# Fitting a minibinder to a LuxR-type domain

The surface covered by this binder combines a greasy helical patch with a rim of loops and charged side chains. It belongs to an HTH luxR-type domain-containing protein from an Acidobacteriota bacterium, and the sequence shown may be just one domain. All structures and binding effects here come from computation rather than measurement.

Target sequence: MQASRQLGHTSVGDGRGPKMGNTSRHIDLTPRERDVVRGVVAGWKNRQMAQEFGLTEQAVKNVLSNVYHKCHVRNRLELAMFAMRHHLVPD

Starting binder, 92 residues: SGVAPAALNRALAQAADFVLRTSPKDTPERRMRRNGRYLYRAMVTEIEDNAPPDETPEERRAREEEIRELERAFRRGLREQLRRIREALRAA

Modelled complex:
């Protein structure tokens, strides 16, 4: 990781449009994973998410595990903090 | 001993710092109450969802006690963070 400044290409610049390919607000979650993150933020239990999304409770647990790995968090508390910091929680 | 209460208290403090940095002046208390509740419910929900299907009465009692301890920690921790927020807003 070098002086990041270079590519960190400080967004100074100019319309260097940093990139269109970076949708930025996404952290590479699938639609189902995003649904489950919204359920966690809403405070839903696994059973409630399963009912709402048409999944089994085990499927919800599996999706949560994938979300935890992708977001580098270890539990619901950390996921809720992550969602808050990344504007996945309603203001 | 309270690994979970300590983690909740740290998260509440971080949430308070976050809302103070990012909120218009009329919203920090409302956002703190809402965000604090998200953090608290996340912990309780994980405990409830992880209860074993063949939980004994003694295990159920221990789990319910853990949740009660978390509720107490939440009420006290939220009150403290709201006090800090109000104090910071008056100083501004």

The binder's first two helices cover the target's L77, A80, M81 and M84, with K45, N46, R76, R85 and D91 around the edge. Each step makes substitutions in the reference, the best binder so far, and is judged against it.

## Step 1: Y38T

What happens to predicted affinity when Y38T enters the binder? It holds steady.

On helix 2, Y38 rests against the target's V89. The smaller threonine meets V41 and M84 instead, while the binder's R34 loses a hydrogen bond to the backbone of target D91. One nonpolar contact seems able to replace another. The reference stays.

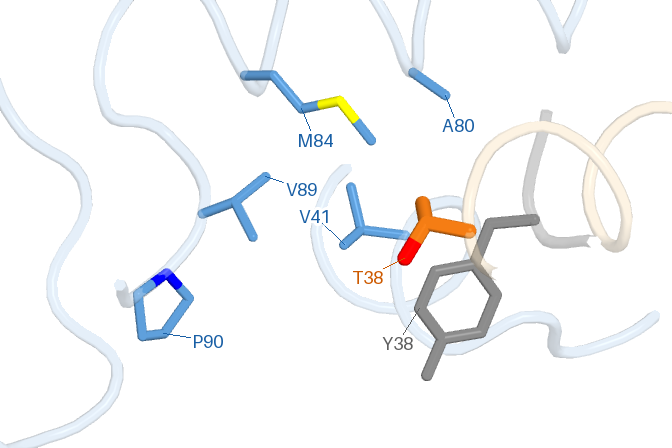
Y38T near target V41, M84 and V89, with the old side chain gray, the new one orange and target residues blue. These views use one predicted model apiece and draw its polar contacts as dashes; some don't hold up in repeat predictions, and the text doesn't count them.

## Step 2: A42Q+E48Y

Does the A42Q+E48Y variant hold onto the target as well as before? No, it is predicted to hold less well.

Glutamine 42 trades alanine's contact with target R76 for hydrogen bonds to R76 and the V40 backbone, and touches A80. Farther along helix 2, tyrosine 48 gives up the salt bridge to target K45 and finds no lasting partner. The binder's R34 and E46 also lose bonds to the target backbone. Either substitution could be responsible, and neither is kept.

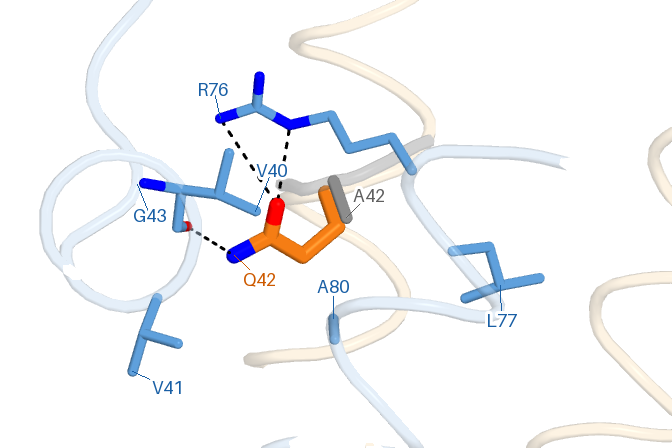
A42Q among target V40, R76 and A80.

## Step 3: R30E

With R30E, is binding tightened or loosened? Greatly loosened, by the look of the prediction.

R30, on helix 2, only grazes the target's D91, and glutamate makes no stable contact. The contacts explain little, but replacing a positive charge with a negative one near an aspartate is plausibly unfavorable. Arginine stays.

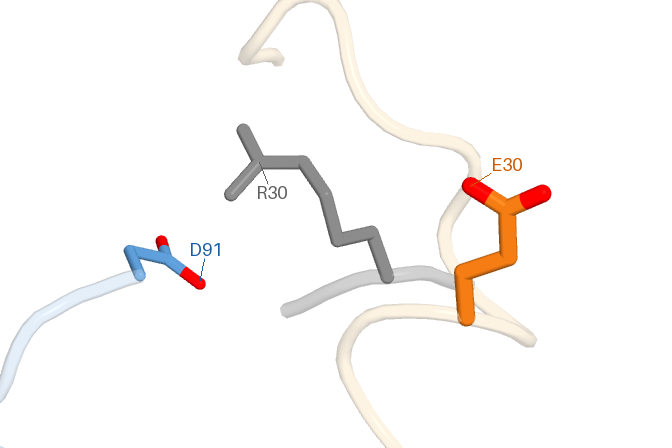
R30E beside target D91.

## Step 4: L39S+D49E

Is L39S+D49E likely to harm binding? Yes, the predicted harm is severe.

The variant cannot be placed reliably on the target. In the reference, L39 covers target L77, A80 and M81, while D49 touches K45, hydrogen-bonds to N46 and forms a salt bridge with R76. Serine removes greasy bulk, and glutamate's extra carbon could misalign the polar network. Their effects cannot be separated, and both are dropped.

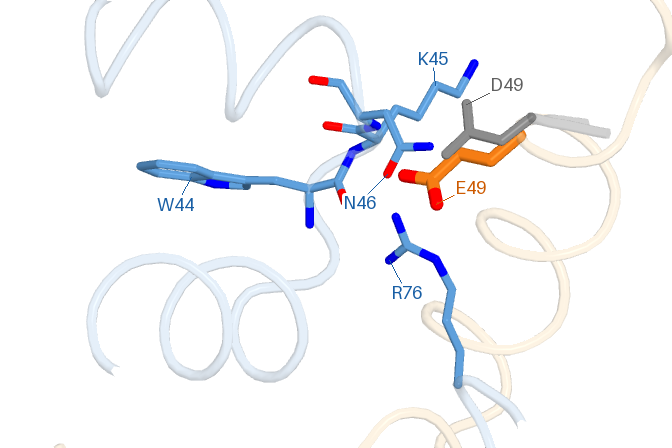
D49E near target K45, N46 and R76, with the variant overlaid on the reference pose.

## Step 5: L39F

How does predicted affinity respond to L39F? It rises.

Phenylalanine keeps leucine's contacts with target L77, A80 and M81 and also reaches M84. A broad ring probably suits this patch, where flexible methionines can settle around it. The binder's Y38 gains a hydrogen bond to the backbone of target P90, although R34 loses its bonds to the P90 and D91 backbone. This variant becomes the reference.

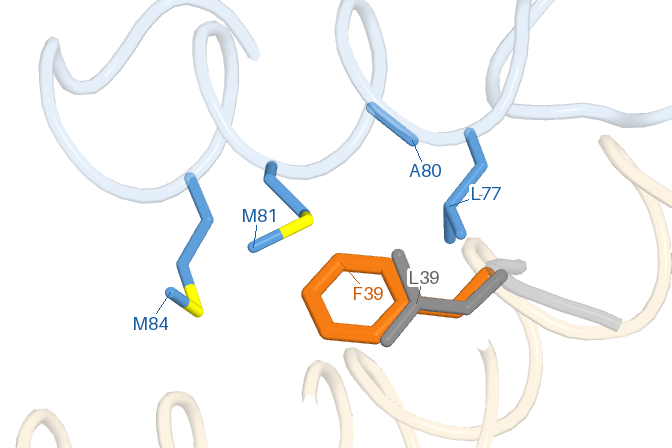
L39F against target L77, A80, M81 and M84.

## Step 6: A15P+N35S

Does A15P+N35S grip the target as well as the reference does? No, its modelled grip is far weaker.

A15 on helix 1 and N35 on helix 2 both touch target M84, and neither replacement keeps that contact. The binder shifts, losing the salt bridge from its R31 to target D91, while its R10 arrives near target E78 and the like-charged R74. Proline may distort the helix and serine may be too short, but neither is isolated. The pair is discarded.

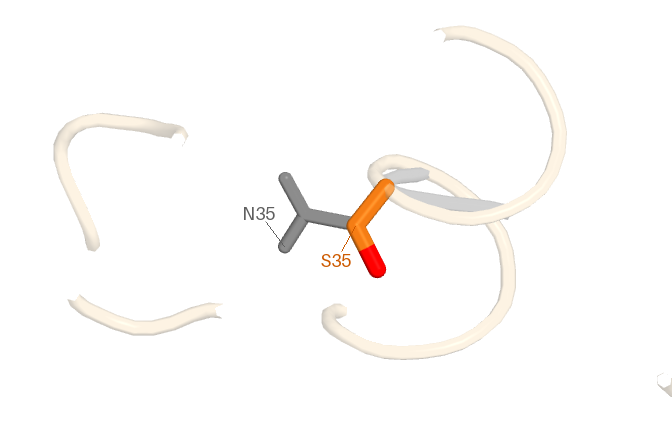
N35S, with the earlier binder overlaid on the variant's pose and no target residue near enough to draw.

## Step 7: L8N

Does L8N tighten or loosen binding? It loosens it sharply in the prediction.

L8, on helix 1, merely brushes target L77, yet the asparagine variant has no dependable docking position. So slight a contact does not explain this. Leucine may support the binder's own fold, and it is retained.

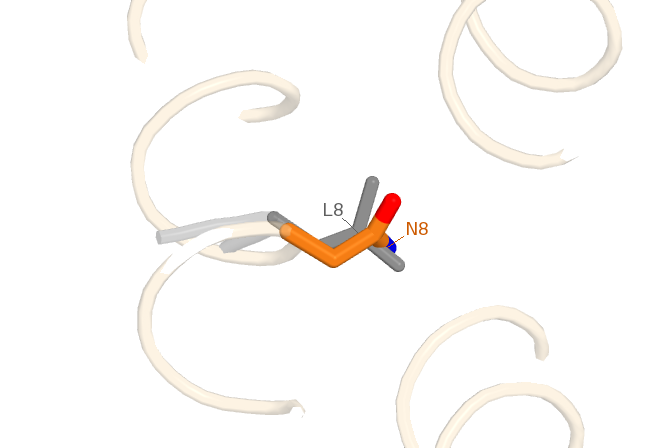
L8N, with the variant overlaid on the reference pose and no target residue near enough to draw.

## Step 8: R30Q

Is R30Q likely to be harmful? Yes, it is predicted to be very harmful.

Glutamine loses arginine's faint contact with target D91, and the neighboring R31 loses its salt bridge to that residue. Since a neutral replacement also fares badly, repulsion cannot be the whole account of step 3. The positive charge itself may matter, so R30 remains.

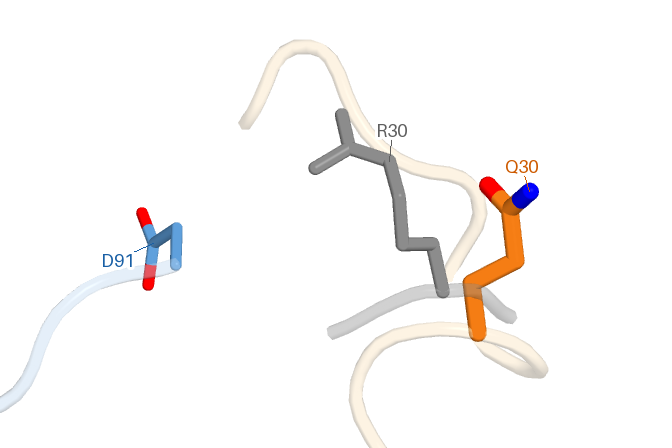
R30Q beside target D91.

## Step 9: R41I

What does R41I do to predicted affinity? Affinity falls.

R41, on helix 2, skims target A42 and G43. Isoleucine sits more firmly against G43, but the binder's Y38 loses both its contact with V89 and its hydrogen bond to the P90 backbone. The local gain apparently fails to cover the losses nearby, and the reference stands.

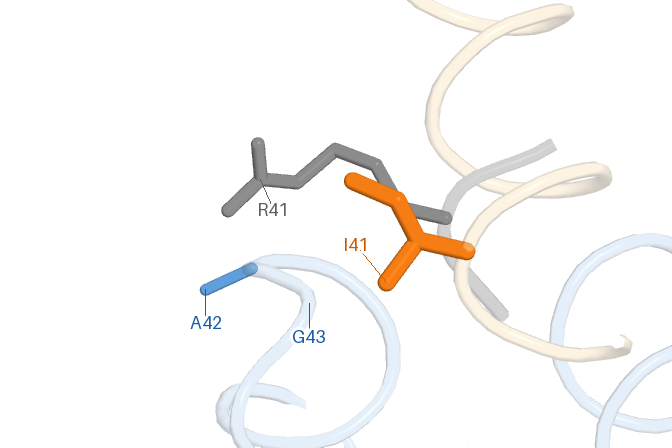
R41I next to target A42 and G43.

## Step 10: F39L+E46Q

Does F39L+E46Q hold on as well as the reference? No, it is expected to hold far less well.

Returning to leucine undoes step 5 and gives up target M84. Glutamine 46 preserves the hydrogen bond to the backbone of target R76, but loses contact with N75 and removes a negative charge beside the arginine. Both substitutions may contribute, and neither goes forward.

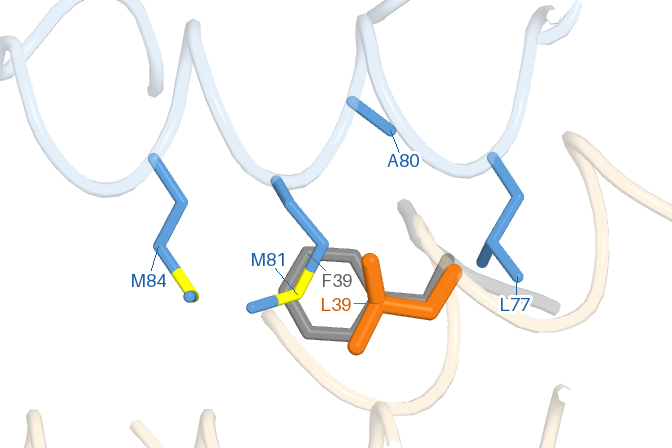
F39L against target L77, A80, M81 and M84.

## Step 11: Q14E

With Q14E, is modelled binding tighter or looser? Seemingly neither.

On helix 1, glutamate keeps glutamine's contact with target M81 and adds a salt bridge to R85, while the binder's Y38 loses touch with V89. A salt bridge at the rim may yield little, since both charges already interact well with water. The reference is unchanged.

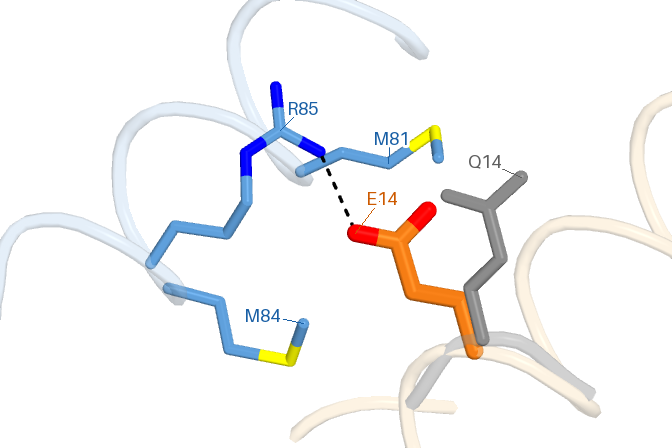
Q14E near target M81, M84 and R85.

## Step 12: Y38W

Is Y38W likely to hurt binding? Yes, according to the prediction.

Tryptophan still touches target V41 and V89, but loses tyrosine's hydrogen bond to the P90 backbone. Threonine lacks that bond too and is tolerated on the starting binder, so the larger ring may simply fit poorly. Y38 stays.

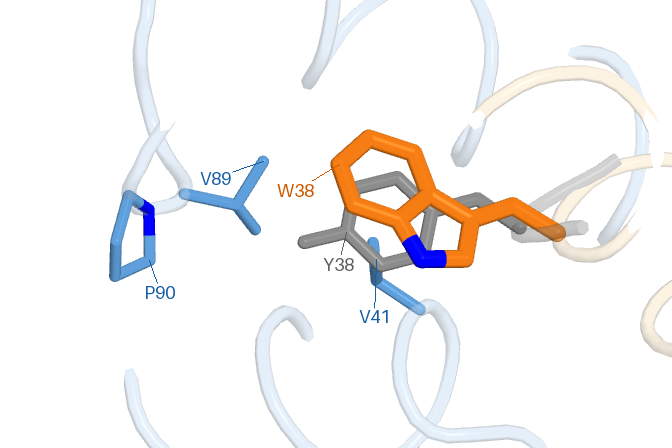
Y38W among target V41, V89 and P90.

## Step 13: Y38M+F39I

What happens to computed affinity with Y38M+F39I? It stays about level.

Isoleucine 39 keeps only L77 and M81 of the ring's target partners. Methionine 38 retains V41 and V89, loses the P90 hydrogen bond and picks up A80, while the binder's R34 regains its bonds to the P90 and D91 backbone. The two neighbors may share the job of covering the patch. The reference is retained.

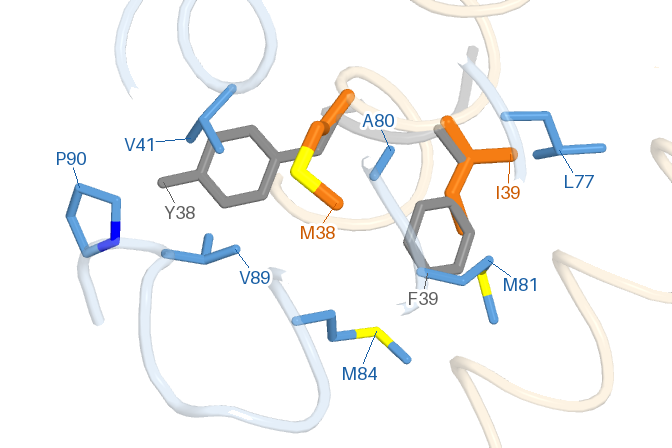
Y38M and F39I near target V41, L77, A80, M81 and V89.

## Step 14: Q14E+E48H

Does Q14E+E48H hold the target as well as before? Yes, and it is predicted to hold even better.

Glutamate 14 forms a salt bridge with target R85 but leaves M81. Histidine 48 stays against target K45 without the old salt bridge, and the binder's T45 gains a contact with W44 and a hydrogen bond to R76. Q14E alone is neutral in step 11, which points to E48H or the combination, though histidine is never tested alone. Both enter the new reference.

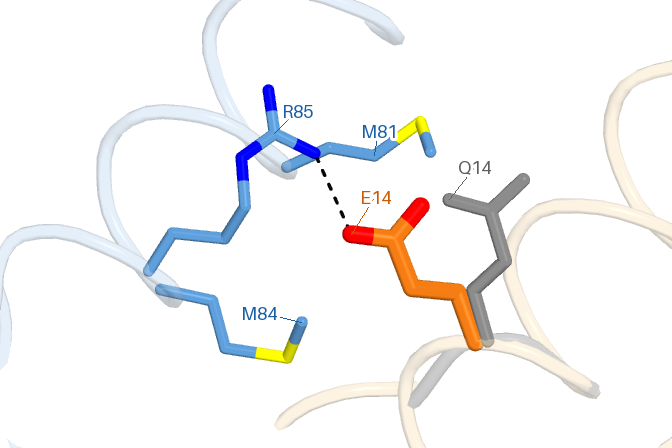
Q14E near target M81, M84 and R85.

## Step 15: L8F+R31P

With L8F+R31P, is binding tightened or loosened? Much loosened, as modelled.

Proline removes the salt bridge and backbone hydrogen bond that R31 makes with target D91, and may disturb helix 2. Phenylalanine 8 loses leucine's glancing contact with target L77. The binder moves, and its A15 leaves M84. Either substitution could do the damage, so both are set aside.

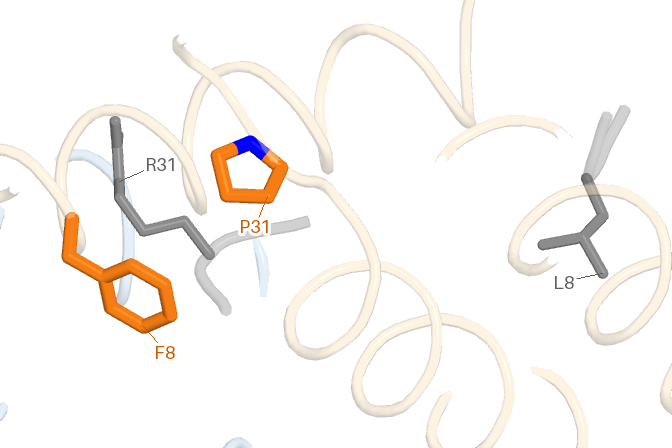
R31P and L8F, with the earlier binder overlaid on the variant's pose and no target residue near enough to draw.

## Step 16: A15V

Is A15V likely to harm binding? Yes, the computed loss is large.

A15 lies against target M84, and with valine no trustworthy complex emerges. A branched side chain may crowd this spot, and valine favors helices less than alanine does. Both ideas also fit the proline in step 6. Alanine is kept.

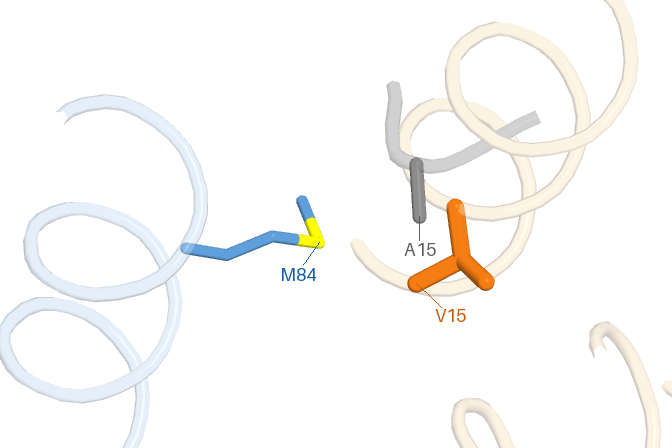
A15V beside target M84.

## Step 17: F18H+E46I

What happens to predicted affinity with F18H+E46I? It falls steeply.

On helix 1, the more polar histidine keeps F18's contact with target M84 but loses R85. Isoleucine 46 touches target N75, R76 and now L77, but loses the hydrogen bond to the R76 backbone. As in step 10, the charge at 46 disappears, though again alongside another substitution. Neither is adopted.

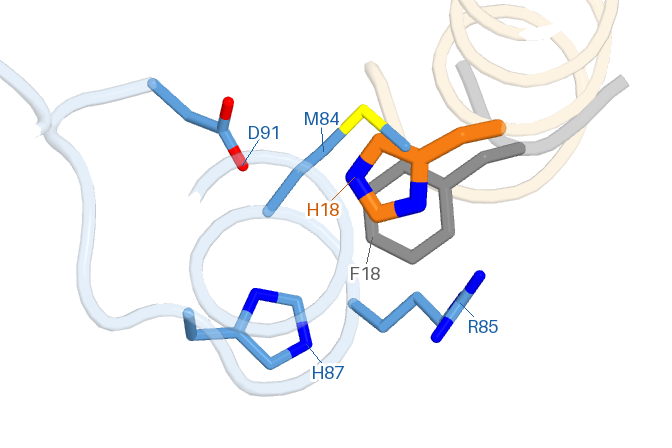
F18H near target M84, R85 and H87.

## Step 18: T27Q+F39L

Does T27Q+F39L hold on as well as the reference? No, its predicted hold is weaker.

Position 27 lies in a loop and has no persistent target contact with either side chain. Leucine 39 here reaches all of phenylalanine's partners, including M84, so the ring's apparent advantage may lie in closeness of fit more than reach. The binder's R31 also loses its hydrogen bond to the backbone of target D91. A contribution from T27Q cannot be excluded, and the reference stays.

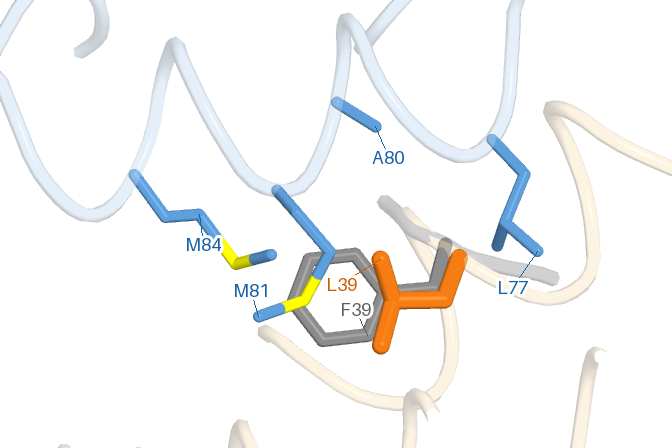
F39L against target L77, A80, M81 and M84.

## What the target wants

The best design comes from step 14 and carries Q14E+L39F+E48H. It is predicted to bind far better than the start, with a confidently modelled interface.

Final binder: SGVAPAALNRALAEAADFVLRTSPKDTPERRMRRNGRYFYRAMVTEIHDNAPPDETPEERRAREEEIRELERAFRRGLREQLRRIREALRAA

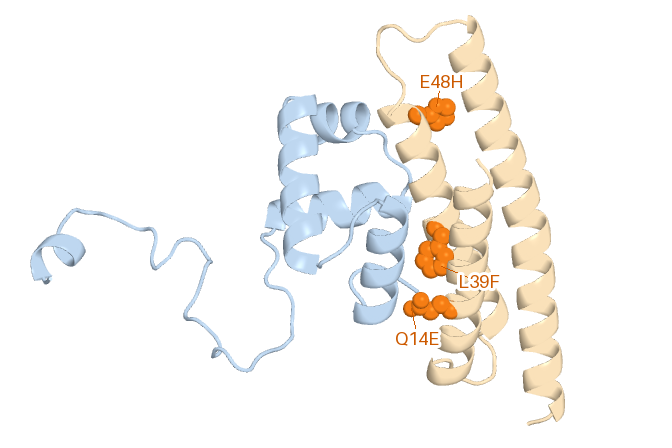
The final complex, with the target pale blue, the binder pale orange and side chains that differ from the start as orange spheres.

The predictions favor nonpolar cover for the target's L77, A80, M81 and M84. In the binder, phenylalanine at 39 has the clearest support, with A11, F18, N35 and M43 around it and a small alanine at 15. Position 38 accepts tyrosine, threonine or, alongside I39, methionine, but fares worse with tryptophan.

At the rim, they favor the binder's R30 and R31 near target D91, and E46 and D49 near target R76, although only R30 is tested alone. E14 facing R85 and H48 against K45 help as a pair.

The changes to avoid are prolines in the contacting helices, extra bulk at 15, loss of the positive charge at 30, and casual replacement of L8 or R41, which seem to matter more than their light contacts suggest.